The surface this minibinder covers on its target, a bacterial Knr4/Smi1-like domain-containing protein, is made of strands and the loops around them. It is rich in aspartate and glutamate, with small nonpolar patches among the charges. Every structure and binding effect described here is computed rather than measured.

Target sequence: MPVYKPEDYEEVIARIRKKVVENHVQMGACLSEETIAAFEKNCGIQLPQAYRMFLTQVGDGCESMVDGFQLNRLEDLEQKDLSRPFMLEKEWIWECEDDRYGERYDTVEQAIQENVYQGNIELIDVGDCRTYNLIVTGKCRGEVWDFTDAGVQPCCERQDFLGWFELWLDHPDSTDYLKDYVYE

Starting binder: MSEELEEVKEEIEEAVERLGEYGGSREWLEEFRKIIKRNPDLTKEEVKELYRLFWRLRRLEFRERRKRQ

Computed backbone of the complex, before any changes:
């Protein structure tokens, strides 16, 4: 569940901007409303508000984030299929769960292609068959998910974009960054 | 946590030690599949916990490999 509500986004963004400066994070330049609106029009979507405000007030990507990998810039994102909904509402670790879509699909691979690889943008590729993706269309819109070769799941208890980014800012060198994912 | 689950976690950690010097990300997944297959009495939730452990261990190892470069 998202940690922050829209009414808190300005305060959270101000706090994140301070942490970005304190931690010497090299952010890309903030985007104009016109640039974001053009992206949204081309893709047929509206970006989640938290990410949209982040792009205008914090910055567009950064060269070294999780494990030294780059947070992607808006212009570098794949624009295909963003308006088609990401269909999941909860984790699916397809390596160990029965194919929940087996009767509708001939293979698990087809089920993945039809339900998972749309309605989201890849925020960062952290190597080793793992990315973090922001859901832009579907019931989980606004959530950051952990995409792996064995399954997909919400990235942590702080699964909104601002919560996810701030968690990294608070723990940039921690080997336990993903440990918060199983937190309870 | 069951004693069986703890024994499987130790088996995973031993496999990580062997894999970490020689395996790519995909080979790590293949080895974990074999470990899960050898332990058919684990519950669905236990197996999910083991995949989360696997992801954490794989990330830590590859992060350490990058630091050595």
């Amino acid at each position: 569940m998202p940690v922050y509500k829209p009414e808190d986004y300005e305060e959270v963004i101000a706090r994140i901007r301070k942490k970005v400066v304190e931690n010497h994070v090299q952010m890309g330049a903030c985007l104009s409303e016109e640039t974001i609106a053009a992206f949204e029009k081309n893709c047929g979507i509206q970006l989640p508000q938290a990410y949209r405000m982040f792009l205008t007030q914090v910055g567009d990507g950064c060269e070294s984030m999780v494990d030294g990998f780059q947070l992607n810039r808006l212009e570098d994102l794949e624009q295909k299929d963003l308006s088609r909904p990401f269909m999941l509402e909860k984790e699916w670790i397809w390596e160990c769960e029965d194919d929940r879509y087996g009767e509708r699909y001939d293979t698990v691979e087809q089920a993945i292609q039809e339900n998972v690889y749309q309605g989201n943008i890849e925020l960062i590729d952290v190597g080793d068959c793992r990315t973090y993706n922001l859901i832009v269309t579907g019931k989980c819109r606004g959530e950051v998910w952990d995409f792996t070769d064995a399954g997909v799941q919400p990235c942590c208890e702080r699964q909104d974009f601002l919560g996810w980014f701030e968690l990294w800012l608070d723990h940039p060198d921690s080997t336990d960054y993903l440990k918060d994912y199983v937190y309870e | 946590m069951s004693e069986e689950l703890e024994e499987v976690k130790e088996e995973i950690e031993e496999a990580v030690e062997r894999l970490g010097e020689y395996g790519g990300s995909r080979e790590w997944l293949e080895e974990f599949r074999k470990i899960i297959k050898r332990n058919p009495d684990l519950t669905k939730e236990e197996v999910k916990e083991l995949y989360r452990l696997f992801w954490r261990l794989r990330r830590l190892e590859f992060r350490e490999r990058r630091k050595r470069q």

The binder meets the target with its second and third helices. Each candidate is built on the parent, the best design so far, and compared with it. Swapped residues always belong to the binder, and the partners they touch belong to the target.

The first candidate is p.Ser25Ala + p.Trp55Leu + p.Arg56Gln. In helix 2, Ser25 hydrogen-bonds to Asp128. In helix 3, Trp55 lies across Ile93, Thr148, Ala150 and Gln153, while Arg56 forms a salt bridge with Asp176 near the positive Lys179. With these swaps, predicted binding is better, and this becomes the parent.

Ala25 rests against Asp128 and Cys129, Leu55 touches Thr148 and makes a backbone hydrogen bond to Arg130, and Gln56 leans on Asp176. The binder's Arg58 loses its bond to the Asp128 backbone. Less bulk or less repulsion from Lys179 may help, but no single swap can take the credit.

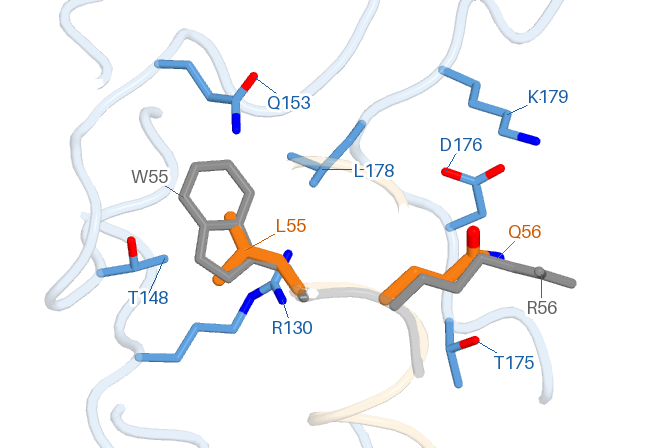
The swaps p.Trp55Leu + p.Arg56Gln, with old side chains gray, new ones orange, and target residues including Arg130, Thr148 and Asp176 blue. Dashes in these pictures mark polar contacts in a single prediction; a bond that most other predictions lack is treated as absent in the text.

Next, p.Phe62Ala removes a helix 3 ring that lies against Asp128. Grafting it onto the parent greatly loosens the modelled grip. Alanine hardly reaches Asp128, and the binder's Arg66 loses its salt bridge there. Despite contacts gained elsewhere, the ring seems to supply coverage that a methyl group cannot.

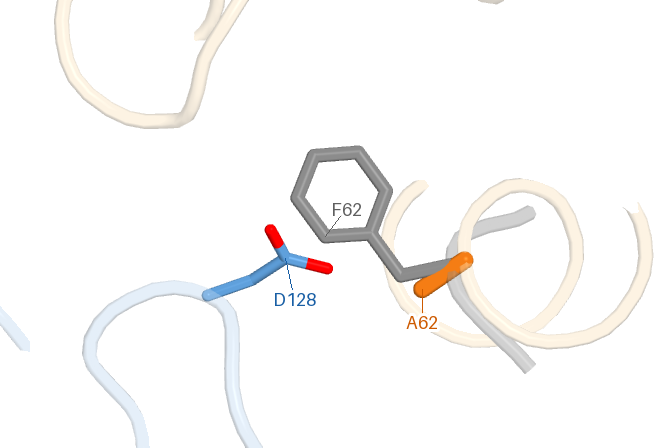
The swap p.Phe62Ala beside target Asp128.

In p.Leu29Asp + p.Tyr51Leu, the outgoing leucine touches Glu95 and Asp149, and the tyrosine covers Ile93, Glu95, Cys96 and Ala150. As long as this pair is included, the binder is expected to fall far short of the parent. No reliable bound arrangement emerges. Aspartate could be repelled by the acids facing it, and leucine may cover too little of the tyrosine's patch.

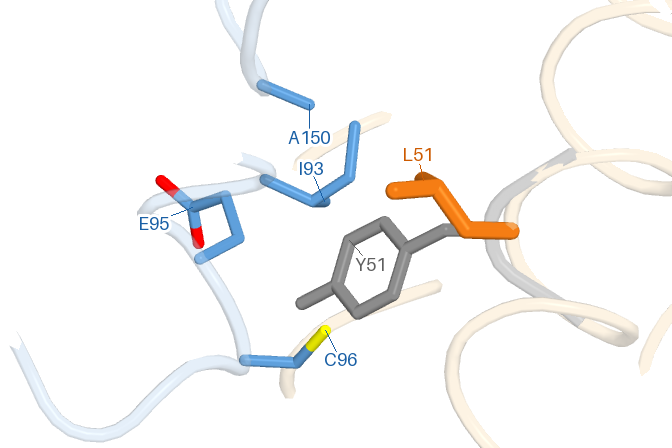
The swap p.Tyr51Leu laid onto the parent's pose, with target Ile93, Glu95, Cys96 and Ala150.

The candidate p.Tyr51Phe + p.Arg52Ile + p.Arg59Met takes the hydroxyl off that same tyrosine. It also replaces Arg52, which hydrogen-bonds to Gln153, and Arg59, which pairs with Asp67, bonds to Tyr132 and touches Arg130 and Tyr177. For this combination, the prediction is much looser binding.

Phe51 keeps only Ile93 and Ala150, Ile52 meets Lys179, and Met59 rests on Arg130 and Thr175. The binder's Ala25 loses its contacts too. Trading polar bonds for nonpolar contact probably suits this acidic surface poorly.

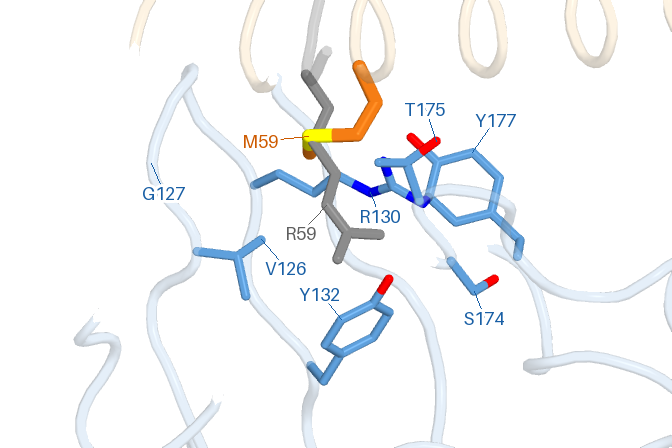
The swap p.Arg59Met among target residues including Arg130, Tyr132, Thr175 and Tyr177.

With p.Tyr51Arg + p.Leu55Met + p.Gln56Tyr, the changes fall on the ring over Ile93, the leucine on Thr148 and the glutamine by Asp176. Predicted engagement of the target wanes sharply. The binder cannot be placed with confidence, so the cause is uncertain, though a flexible, charged arginine may be a poor substitute for the ring.

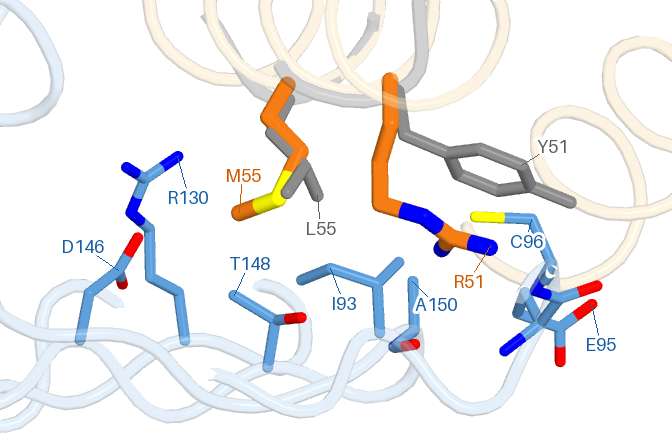
The swaps p.Tyr51Arg + p.Leu55Met on the parent's pose, near target Ile93, Cys96, Thr148 and Ala150.

Near the end of helix 3, p.Arg66Lys alters a residue that touches Phe69 and pairs with Asp128. The swap is computed to be about neutral for binding, and the parent stays. Lysine keeps Phe69 but drops the salt bridge. The binder's Arg58 now pairs with Asp128 and its Arg59 reaches Val126, which may compensate.

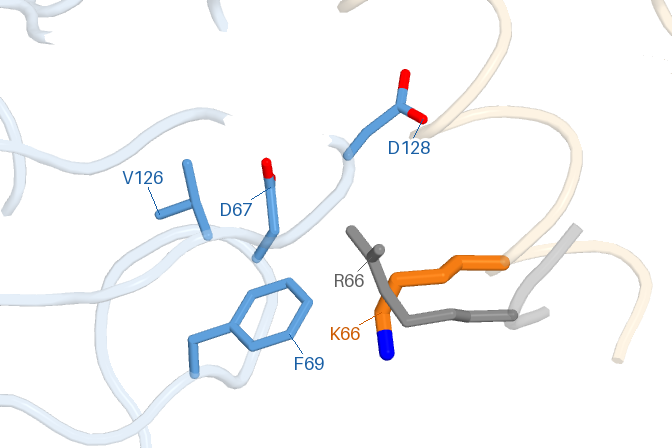
The swap p.Arg66Lys with target Asp67, Phe69, Val126 and Asp128.

The candidate p.Lys48Leu + p.Tyr51Phe + p.Leu55Gln replaces a lysine bridging Glu91 and Glu97, along with the residues over Ile93 and Thr148. If these swaps are made, binding is expected to be far poorer. No dependable complex results. The lost charge pairing and the altered packing are both plausible causes.

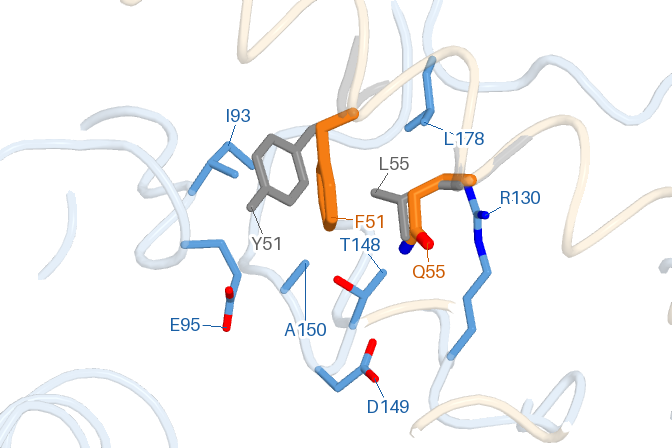
The swaps p.Tyr51Phe + p.Leu55Gln on the parent's pose, near target Ile93, Arg130, Thr148 and Ala150.

Back in helix 2, p.Ala25Val enlarges the side chain against Asp128 and Cys129. Adding it to the parent severely weakens the predicted grip. The binder finds no convincing placement, suggesting that this spot lacks room for a branched side chain. Valine is also less comfortable in a helix than alanine.

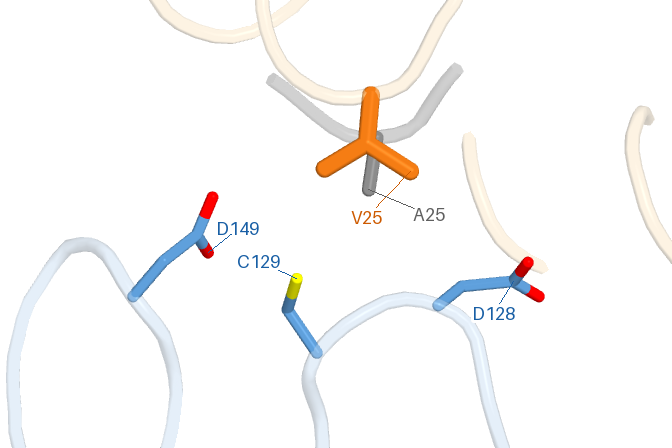
The swap p.Ala25Val beside target Asp128, Cys129 and Asp149.

In p.Arg52Glu + p.Arg63Tyr, the first arginine bonds to Gln153, while the second pairs with Asp67 and bonds to the Asp173 backbone. With both swaps included, the binder is predicted to underperform the parent badly. Its position is unresolved, but making the contact face more negative probably costs attraction to the target's acids.

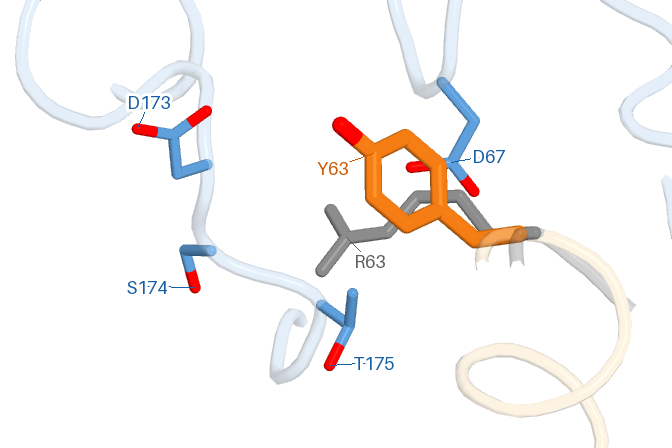
The swap p.Arg63Tyr on the parent's pose, with target Asp67, Asp173, Ser174 and Thr175.

The pair p.Tyr51His + p.Phe62Val shrinks the side chains covering the Ile93 patch and Asp128. Here the model points to far looser binding. There is no trustworthy pose to inspect, although the result fits the idea that broad rings serve these positions well.

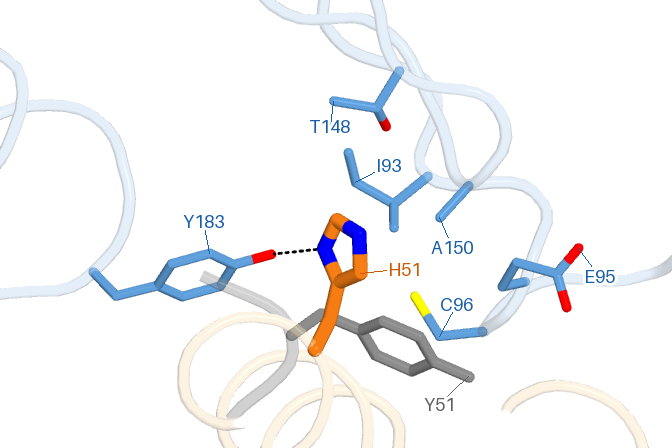
The swap p.Tyr51His among target residues including Ile93, Glu95, Cys96 and Ala150.

The swap p.Arg26Glu reverses a helix 2 charge that has no lasting contact with the target. Predicted engagement intensifies, and this candidate becomes the parent. Glu26 has no steady partner either, but the binder's Arg58 gains packing, a salt bridge and a backbone hydrogen bond at Asp128, as its Arg66 gives up its bridge there. The benefit appears indirect, and contacts at position 26 do not explain it.

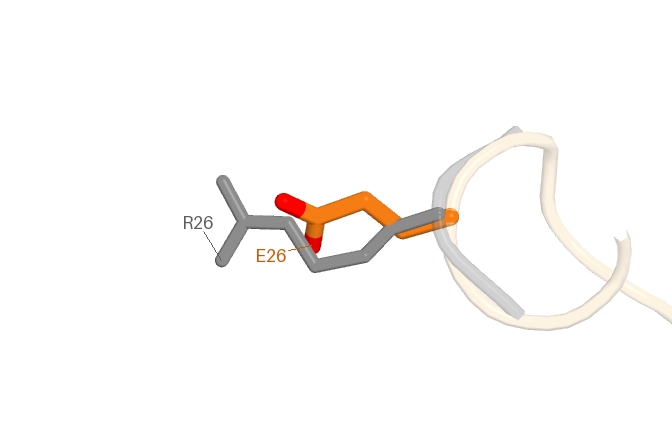
The swap p.Arg26Glu, with no target residue near enough to draw.

Nearby, p.Trp28Met + p.Leu29Lys changes a tryptophan with no regular target partner and the leucine on Glu95 and Asp149. The pair is computed to favor binding and is carried forward.

The pose shifts. Lys29 touches Glu95, Asp149 and Ala150, and the binder's Phe32 and Ile36 settle on Cys96. Its Lys48 leaves Cys96 and Glu97, and its Glu26 comes near the like-charged Asp149. Lysine plausibly suits its acidic neighbors even without a salt bridge, but Met28 could also drive the change.

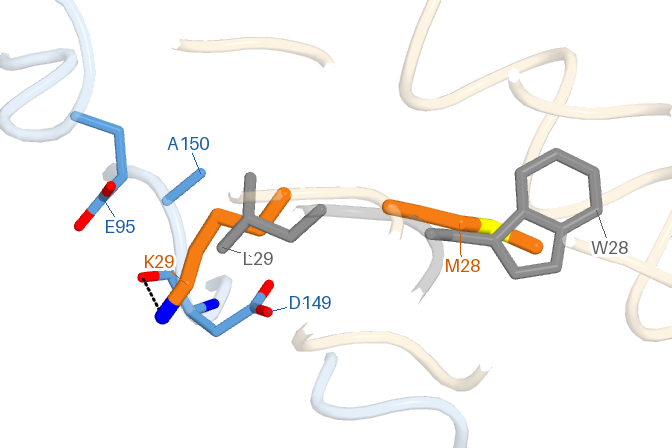
The swaps p.Trp28Met + p.Leu29Lys with target Glu95, Asp149 and Ala150.

The candidate p.Glu7Arg + p.Glu11Gln + p.Val47Lys alters two helix 1 residues without stable target contacts, plus a helix 3 valine on Cys96. If it is made, predicted binding is much poorer. Helix 1 still makes no steady contact at either position, Lys47 only grazes Cys96, and the binder's Phe32 leaves that cysteine. A charge in this nonpolar cluster is a likely cause, though the other swaps may contribute.

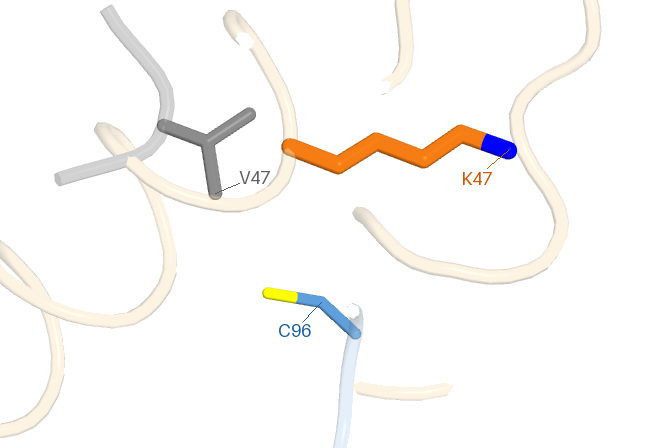
The swap p.Val47Lys beside target Cys96.

The swap p.Arg59Pro replaces an arginine that now pairs with Asp67, bonds to the Val126 backbone and touches Thr175. Grafted onto the parent, it greatly loosens the expected grip. No clear binding mode remains. Proline cannot make those polar bonds and probably disrupts helix 3 as well.

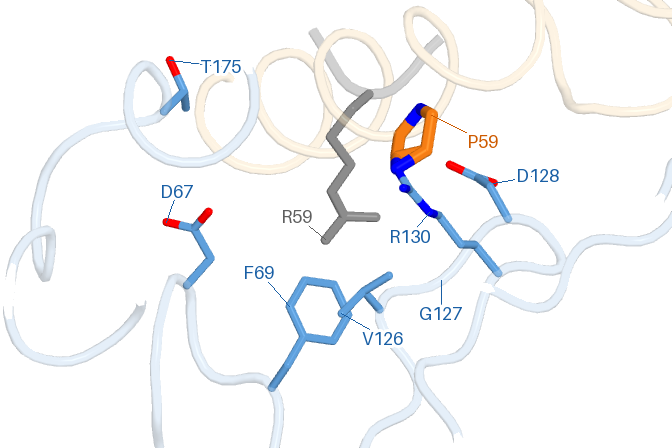
The swap p.Arg59Pro near target residues including Asp67, Val126 and Thr175.

In p.Lys9Phe + p.Val47Lys + p.Arg59Pro, a helix 1 lysine with no steady partner changes alongside the valine on Cys96 and the arginine on Asp67. With these included, the binder is predicted to trail the parent by far. Its placement is uncertain, and the proline alone could account for that.

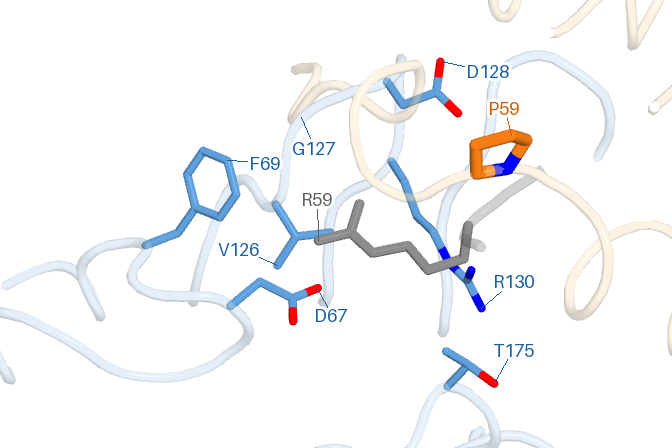
The p.Arg59Pro swap of this triple variant on the parent's pose, near target Asp67, Val126 and Thr175.

The pair p.Gly24Thr + p.Arg59Pro changes a loop glycine without lasting target contact and, again, the arginine on Asp67. For this binder, computed binding is much weaker. No credible complex forms, and the proline probably masks whatever threonine does.

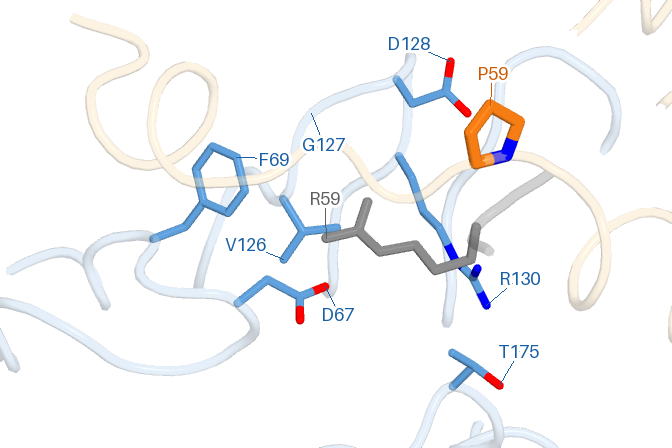
The p.Arg59Pro swap of this double variant on the parent's pose, near target Asp67, Val126 and Thr175.

The swap p.Ile36Gly strips away a helix 2 side chain resting on Cys96. Modelled engagement falls steeply. Glycine holds no contact and the binder's Ala25 leaves Cys129, although its Leu55 and Arg59 gain contacts with Arg130. Lost packing and a floppier helix are both reasonable explanations.

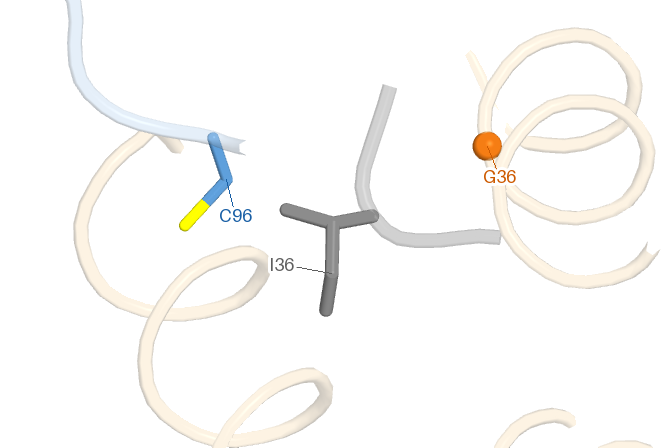
The swap p.Ile36Gly beside target Cys96.

The best design overall carries p.Ser25Ala + p.Arg26Glu + p.Trp28Met + p.Leu29Lys + p.Trp55Leu + p.Arg56Gln. It is predicted to bind far better than the start, with a confidently modelled interface.

Final binder: MSEELEEVKEEIEEAVERLGEYGGAEEMKEEFRKIIKRNPDLTKEEVKELYRLFLQLRRLEFRERRKRQ

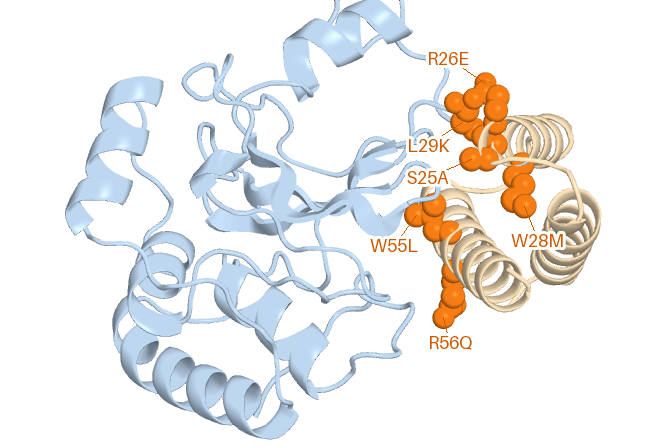
The final complex, with the target pale blue, the binder pale orange and the side chains changed from the start as orange spheres.

The predictions favor a binder that meets this target's acids with long, positive side chains: Arg33 at Glu95, Lys48 at Glu91, Arg58 at Asp128 and Asp149, and Arg59 and Arg63 at Asp67. Placement matters, since binder position 26, which lacks a direct partner, does better with glutamate. Position 66 accepts arginine or lysine.

Among those charges, the predictions favor fitted packing. The binder's Phe32, Ile36 and Val47 gather on Cys96, and its Phe62 covers Phe69, Gly127 and Asp128. Its Tyr51 lies on Ile93 and Ala150 while hydrogen-bonding to Thr148 and the Gly151 backbone. Every candidate replacing that tyrosine fares far worse, though none changes it alone. Alanine at 25, lysine at 29 and leucine at 55 each belong to a favored combination. The changes to avoid are valine at 25, trimming 36 or 62, proline at 59, and probably a charge at 47 or the loss of several positive residues from the contact face.